Designing a helical minibinder against a PEP-CTERM protein

How can a small helical protein grip a surface where greasy side chains lie among charges and loops? It must cover the nonpolar patches while giving nearby polar groups suitable partners. That was the problem posed by a PEP-CTERM protein-sorting domain-containing protein from Chroococcales. All structures and binding effects described here were computed, and none was measured.

Target sequence: MMTGWQKISMITSGLALSLTVSPINSVQAAIIPYTFSGTIEFGDLTGESFSGSFNYDDSLLTGSGYEVVDVSDLELTFLGNTFTAVNGDSTPRVEFSEGNFLGLYYSVSSFNPEFSLLPGFSDVSDAKFAYIGSNDAGFGTVQYTVVPEPFTLLGTGTALGLGLLFKRKLKQK

Starting 70-residue binder: MSRKQRYAKLLLRGAIKMYGEPGADTREEKIEAARDFIEAAEEVLGLDPDAFTDDELAELLEEALEEAAQ

Here is the predicted structure of the unmutated complex.
């Protein structure tokens, strides 16, 4: 894998300079800033948005296997409230598989509704925001963006289909 | 508890809050209800119901019912 270190050197070489600044074969500490957002796609809160940001240090990532990195500077906005790491049930963390970003794990049980950011199992497109209220539950897809931002896509809703499937599977006595 | 088990229990808790308690009185009925919920959501949420044993499915639903009753 060609490293992001050469990109960093290329950026600094705004000199006529050559992007031939030496290739670096060492791990470089980089603080990776992310933003994330989405909209609830299923449940009574369908249409409500959530968004936030965090940073993590990629210096310990190896690029193989399952890896977890604590995040810093987490901020999340949902239902007009702002949440940070101290509001979470545990330290917020990002997860990786084979060097691929899977998403943020962050859970808040001290709020009604309680909610969680859940990483994808195999890739980040499976990442979800889920909530559980007193009489309701729901979820939405999460879009993650590394800063500077590529274009952010809103998640695709399947709330009607999922609700119908859940309803069909419930047995009430 | 594994990541998949935590996600599955959250799914089952959500389903109970949304649709009410399943009429699953026996262990066999609980296994089937949990499997059916996870199967119904598999295409959307990416959680494979075959990743769980019958004992795990029964326990996850029992725990989800207890937690939803709080």
């Amino acid at each position: 894998m060609m490293t992001g270190w050469q990109k960093i050197s290329m950026i600094t070489s705004g000199l006529a300079l050559s992007l031939t600044v030496s290739p670096i074969n060492s791990v470089q500490a980089a603080i990776i800033p992310y933003t994330f957002s989405g909209t609830i796609e299923f449940g009574d809160l369908t249409g409500e948005s959530f968004s936030g940001s965090f940073n993590y240090d990629d210096s310990l990532l190896t690029g193989s296997g399952y890896e977890v990195v604590d995040v810093s500077d987490l901020e999340l906005t949902f239902l007009g409230n702002t949440f940070t790491a101290v509001n979470g049930d545990s330290t917020p963390r990002v997860e990786f598989s084979e060097g691929n970003f899977l998403g943020l794990y962050y859970s808040v049980s001290s709020f009604n509704p309680e909610f969680s950011l859940l990483p994808g199992f195999s890739d980040v497109s499976d990442a979800k925001f889920a909530y559980i209220g007193s009489n309701d539950a729901g979820f939405g897809t999460v879009q993650y963006t590394v800063v500077p931002e590529p274009f952010t896509l809103l998640g695709t809703g399947t709330a009607l289909g999922l609700g119908l499937l859940f309803k069909r599977k419930l047995k009430q006595k | 508890m594994s990541r998949k088990q935590r996600y599955a229990k959250l799914l089952l808790r959500g389903a109970i809050k949304m649709y009410g308690e399943p009429g699953a009185d026996t262990r066999e009925e609980k296994i089937e209800a949990a499997r059916d919920f996870i199967e119904a959501a598999e295409e959307v949420l990416g959680l494979d119901p075959d990743a769980f044993t019958d004992d795990e499915l029964a326990e996850l639903l029992e725990e989800a019912l207890e937690e939803a009753a709080q």

In the starting model, the binder's first helix lay across target Phe121, Leu118 and Ile132, while its second reached target Lys128 and Phe139. Each design altered the current lead, initially this starting binder, and was compared with it. Changes always name binder residues.

The first design combined p.Arg6Glu, p.Tyr19Pro and p.Leu47Val. In the first helix, Arg6 had grazed target Tyr105 and Tyr19 had rested on target Phe166, while loop residue Leu47 had met target Phe121. The result was a large predicted loss, with no dependable model of the complex. Proline may have disturbed the helix, but the three effects could not be separated.

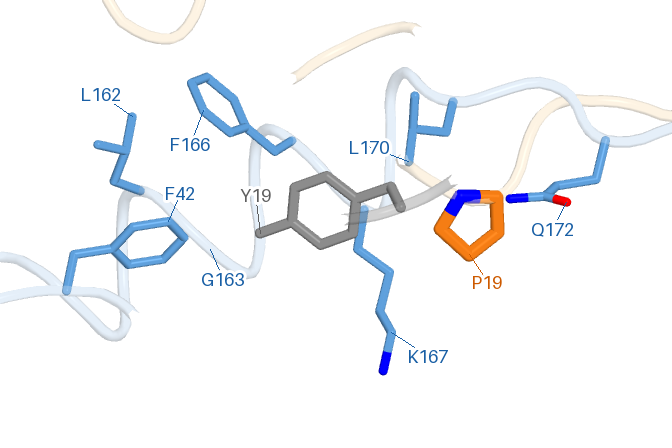
The p.Tyr19Pro site near target Phe166 and Leu170, with the old side chain gray, the new one orange and target residues blue. Here and below, any dashes link polar atoms that lie close in one sampled model; the description keeps to bonds found in a majority of the models.

The change p.Leu11Met replaced a first-helix residue that had no consistent contact with the target. Predicted binding was essentially unchanged, and the current lead stayed. Methionine found no steady partner either, although the binder shifted and its Arg3 and Arg6 picked up contacts. This position probably contributed little directly.

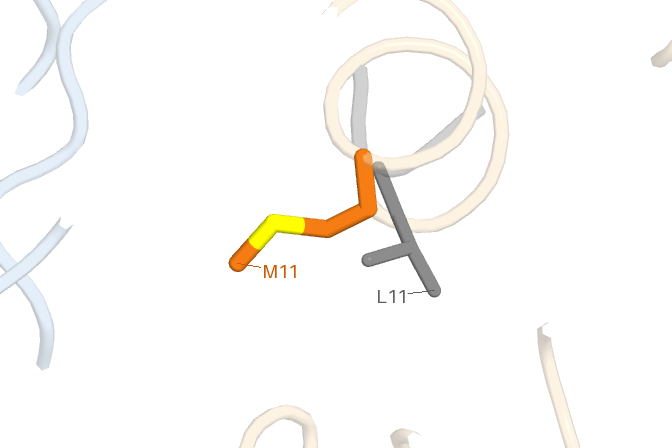
The p.Leu11Met site, with no target residue near enough to be drawn.

Next came p.Arg3Ser with p.Tyr7Lys, both in the first helix. Arg3 had touched target Tyr66 and Phe121, formed a salt bridge with Glu95 and hydrogen-bonded to the Gly120 backbone. Tyr7 had covered target Leu118 and Phe121. This design was predicted to bind far worse and could not be placed reliably. Stripping cover from the aromatic patch was a plausible cause, though neither change was isolated.

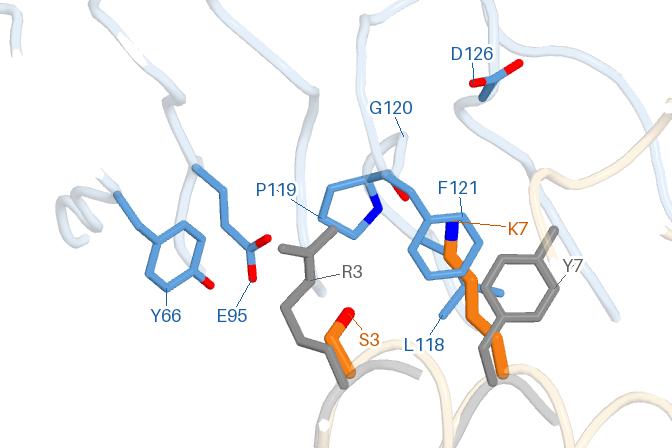
The p.Arg3Ser and p.Tyr7Lys sites beside target Tyr66, Glu95, Leu118 and Phe121.

In the loop after the first helix, p.Pro22Tyr replaced a proline that only brushed target Lys171. It was predicted to weaken binding greatly, leaving no trustworthy binding arrangement. So slight a contact did not explain this; proline's rigidity may have helped shape the loop.

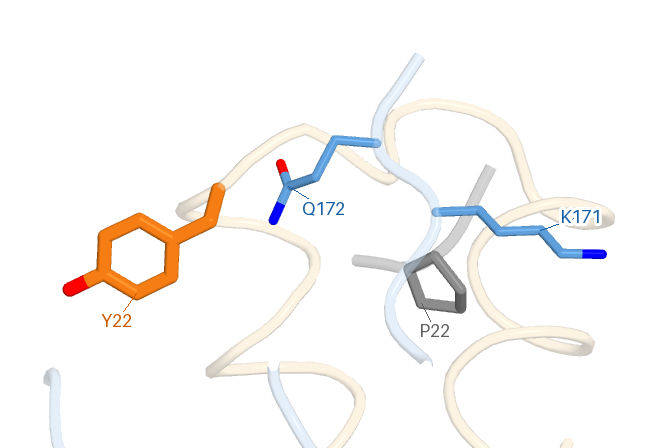
The p.Pro22Tyr site near target Lys171 and Gln172.

Another design joined p.Lys17Met, p.Tyr19Lys and p.Asp36Gln. Lys17, in the first helix, had leaned on target Ile132 and Tyr19 on target Phe166, whereas Asp36, in the second helix, had no regular partner. A much weaker binder was expected, and its position was uncertain. Lost aromatic packing might have contributed, but no single change could be blamed.

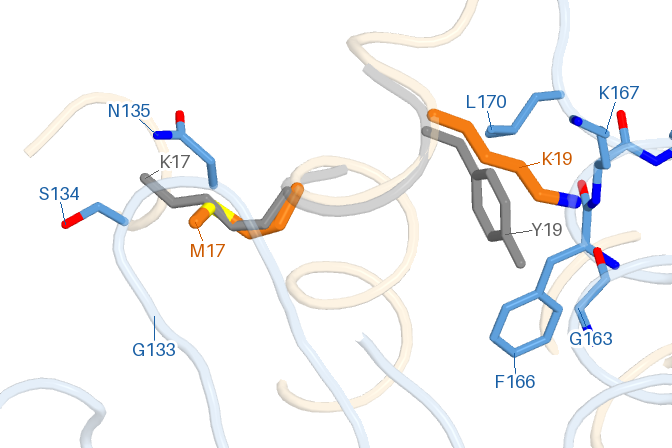
The p.Lys17Met and p.Tyr19Lys sites near target Gly133, Ser134, Asn135 and Phe166.

The changes p.Tyr19Glu, p.Gly20Asp and p.Gly46Glu introduced three acidic side chains. Tyr19 had contacted target Phe166; of the two loop glycines, Gly20 had no lasting contact and Gly46 skimmed target Phe121. The predicted loss was large, and no convincing complex emerged. Added negative charge or reduced loop freedom could have been responsible.

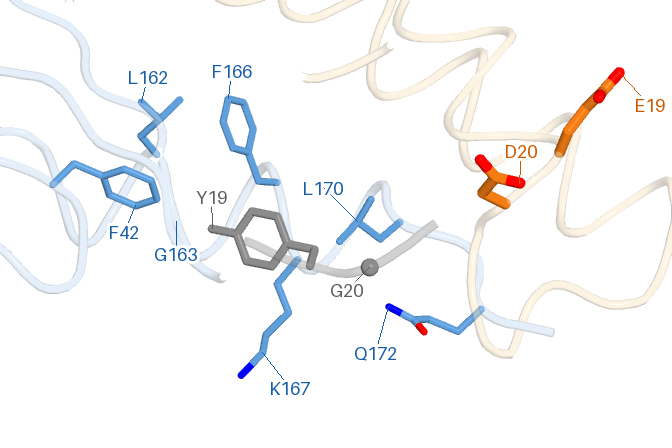
The p.Tyr19Glu and p.Gly20Asp sites near target Phe166, Lys167 and Leu170.

With p.Tyr7Arg, arginine replaced the ring lying against target Leu118 and Phe121. This brought a predicted gain and became the current lead. Arg7 still touched Phe121 and added hydrogen bonds to the backbone of target Pro119 and Asp126. Its long stem and hydrogen-donating tip apparently suited a place where a nonpolar patch bordered available carbonyls. Nearby, binder Arg6 took over the salt bridge to target Glu95 from Arg3 and settled against target Tyr105, while Arg3 gained a hydrogen bond to the Phe121 backbone.

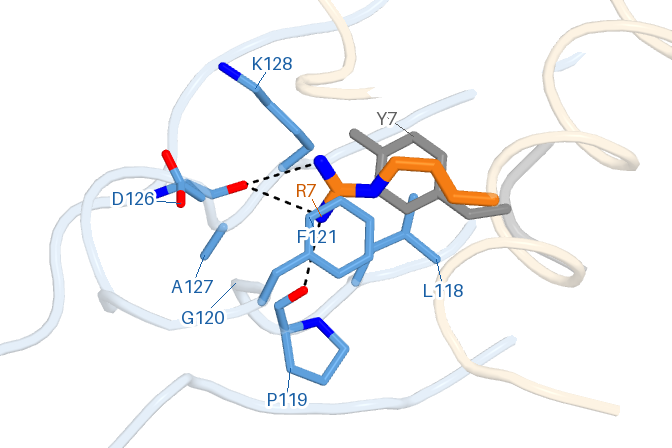
The p.Tyr7Arg site among target Leu118, Pro119, Phe121 and Asp126.

The pair p.Leu10Asn and p.Arg13Val altered the middle of the first helix. Leu10 had sat against target Leu118 and Ile132, and Arg13 had touched Ile132 while pairing with target Glu114. The design was predicted to bind much worse, without a credible docked structure. Asparagine is a poor substitute for leucine's greasy surface and valine cannot form a salt bridge, so either could have mattered.

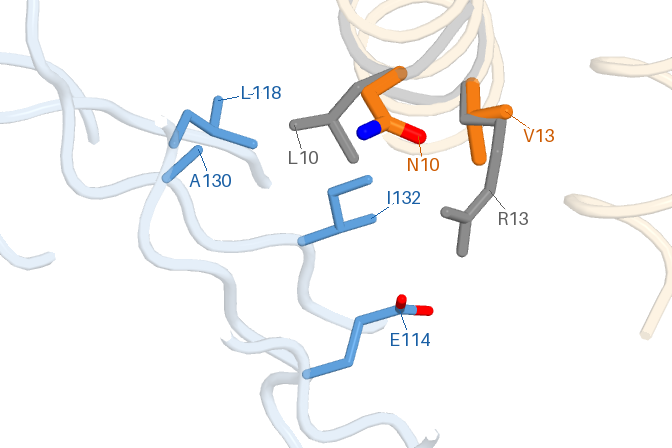
The p.Leu10Asn and p.Arg13Val sites facing target Glu114, Leu118 and Ile132.

The single change p.Lys17Ser shortened the side chain resting on target Ile132. It was predicted to weaken binding sharply, and the binder's placement became unreliable. In this sequence context, serine apparently could not make up for the lysine's packing.

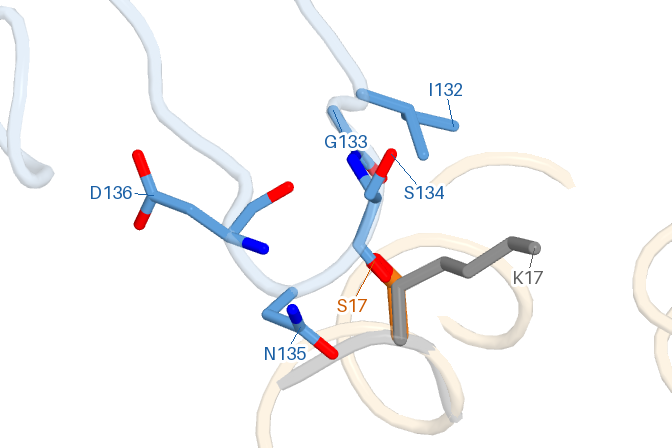
The p.Lys17Ser site beside target Ile132 and the Gly133 to Asp136 loop.

At the neighboring position, p.Met18Leu replaced a methionine that had contacted target Phe42, Asp136 and Ala137. Despite the similar chemistry, the predicted loss was large, with no well-defined complex. Branched leucine may have fitted less easily than slender, flexible methionine.

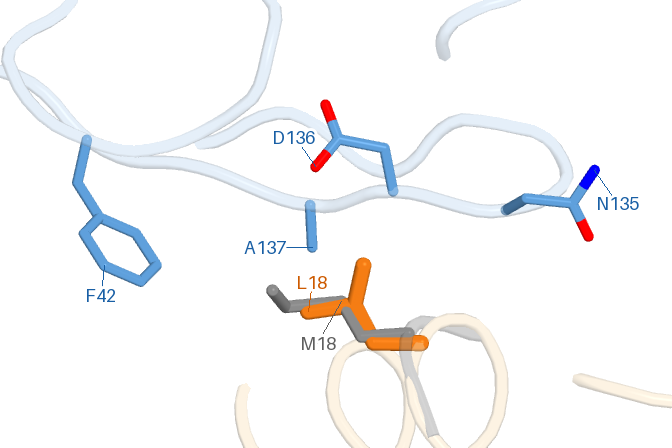
The p.Met18Leu site near target Phe42, Asp136 and Ala137.

The next design carried p.Arg7Tyr, p.Leu10Phe and p.Leu47Gln. Arg7 had bonded to the target backbone at Pro119 and Asp126, Leu10 had covered target Leu118 and Ile132, and both Arg7 and Leu47 had touched target Phe121. It was expected to be a far weaker binder and lacked a reliable placement. Because the starting model had accommodated Tyr7, crowding at position 10 or polarity at position 47 probably added to the cost of reverting.

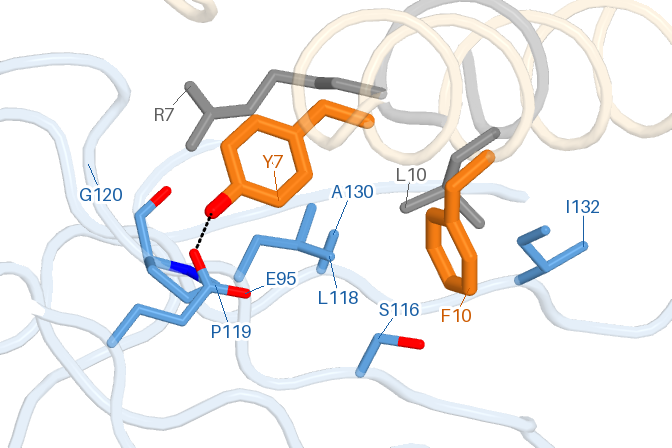
The p.Arg7Tyr and p.Leu10Phe sites near target Leu118, Pro119 and Ile132.

Then p.Arg3Pro was paired with p.Gly46Asn. Arg3 had touched target Tyr66 and Phe121 and bonded to the Gly120 and Phe121 backbone, while Gly46 had hardly reached Phe121. The pair was predicted to strengthen binding, and both changes entered the current lead. Pro3 gave up the hydrogen bonds but kept both aromatic contacts, and proline is often tolerated at the start of a helix. Asn46 lay against target Phe121 and Asp126 and hydrogen-bonded to the latter. Either change, or both, could have supplied the benefit.

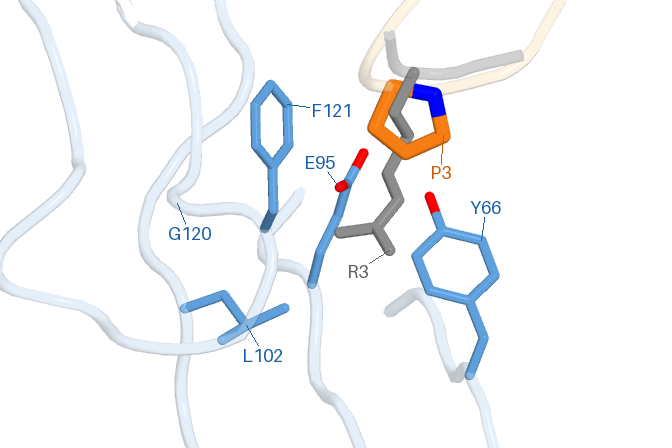
The p.Arg3Pro site beside target Tyr66, Gly120 and Phe121.

The change p.Lys17Ser returned alongside p.Asp36Asn and p.Leu45Met. Lys17 had touched target Ile132; in the second helix, Asp36 had no steady partner and Leu45 met target Phe139. This design was predicted to bind better and became the current lead. Ser17 hydrogen-bonded to the backbone of target Gly133, Ser134 and Asp136, Met45 retained the Phe139 contact, and Asn36 stayed unengaged. Binder Arg7 also came near the like-charged target Lys128. Since serine alone had brought a predicted loss, its fit probably depended on these companions or on the newly adopted Pro3 and Asn46.

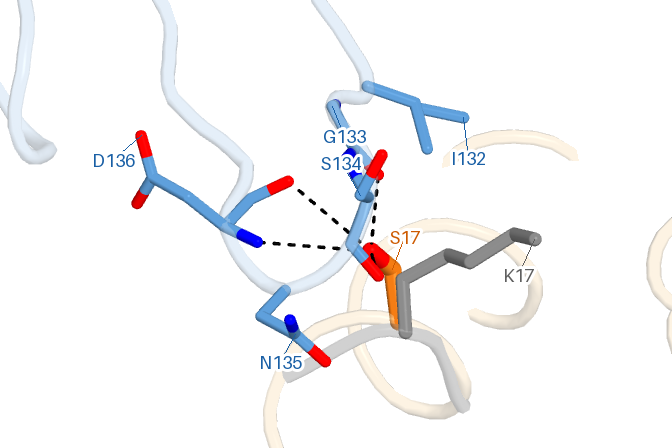
The p.Lys17Ser site next to target Gly133, Ser134 and Asp136.

The change p.Asn46Glu replaced the amide that had touched target Phe121 and hydrogen-bonded to target Asp126. A large predicted loss followed, with no dependable binding geometry. Glutamate probably put a repelling charge beside Asp126, consistent with the earlier design containing Glu46.

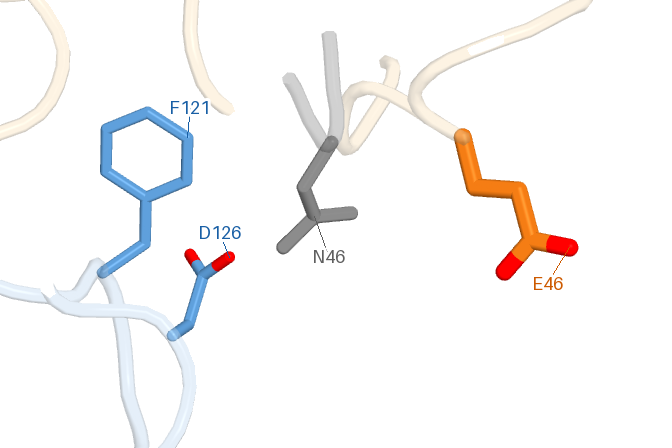
The p.Asn46Glu site beside target Phe121 and Asp126.

With p.Arg7Lys, position 7 kept its positive charge. Arg7 had by now contacted target Leu118, Phe121 and Lys128, bonded to the Pro119 and Asp126 backbone, and formed a salt bridge with Asp126. The design was predicted to bind far worse and could not be positioned with confidence. Lysine probably lacked both arginine's spread of hydrogen-bond donors and the flat packing surface that arginine shares with tyrosine.

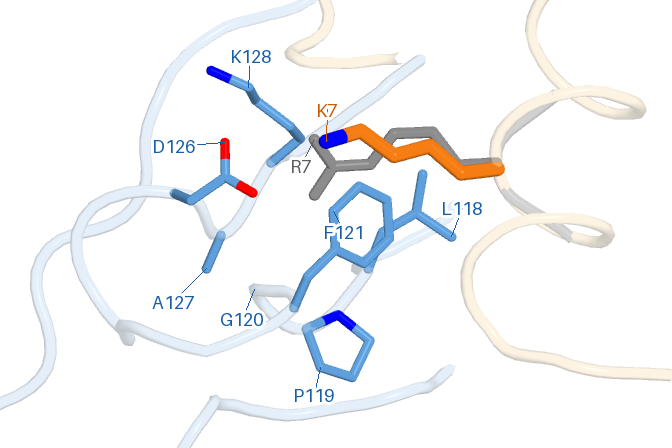
The p.Arg7Lys site among target Pro119, Phe121, Asp126 and Lys128.

The best design therefore carried p.Arg3Pro, p.Tyr7Arg, p.Lys17Ser, p.Asp36Asn, p.Leu45Met and p.Gly46Asn. It was predicted to bind far better than the starting binder, with a confidently modelled interface.

Final sequence: MSPKQRRAKLLLRGAISMYGEPGADTREEKIEAARNFIEAAEEVMNLDPDAFTDDELAELLEEALEEAAQ

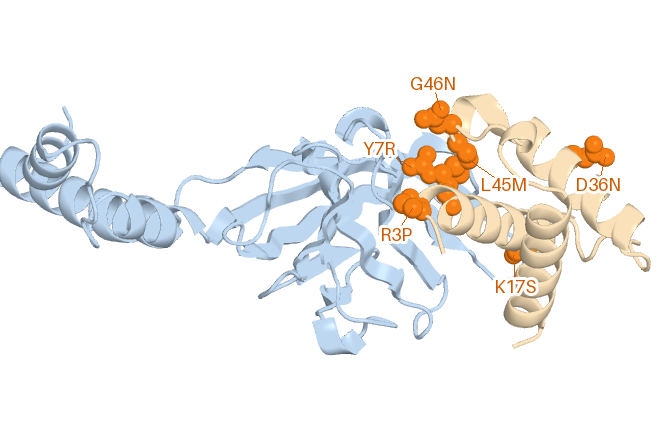
The whole final complex, with the target pale blue, the binder pale orange and side chains that differ from the start as orange spheres.

For this target, the predictions favored nonpolar cover bordered by well-placed polar groups. Binder Pro3, Lys4, Arg7, Asn46 and Leu47 surrounded target Phe121, while binder Leu10 covered target Leu118 and Ile132, and binder Val44 and Met45 met target Phe139. Binder Arg6 and Arg13 supplied positive partners for target Glu95 and Glu114. The clearest single-change evidence supported arginine at position 7, flexible methionine at 18, proline at 22 and a neutral amide over an acid at 46. Serine at 17 suited the neighboring target loop only in the company of other changes.

The predictions argued against lysine at 7, leucine at 18, tyrosine at 22 and glutamate at 46. Less certainly, because the changes came in groups, they also discouraged replacing Leu10, Arg13, Tyr19 or Leu47.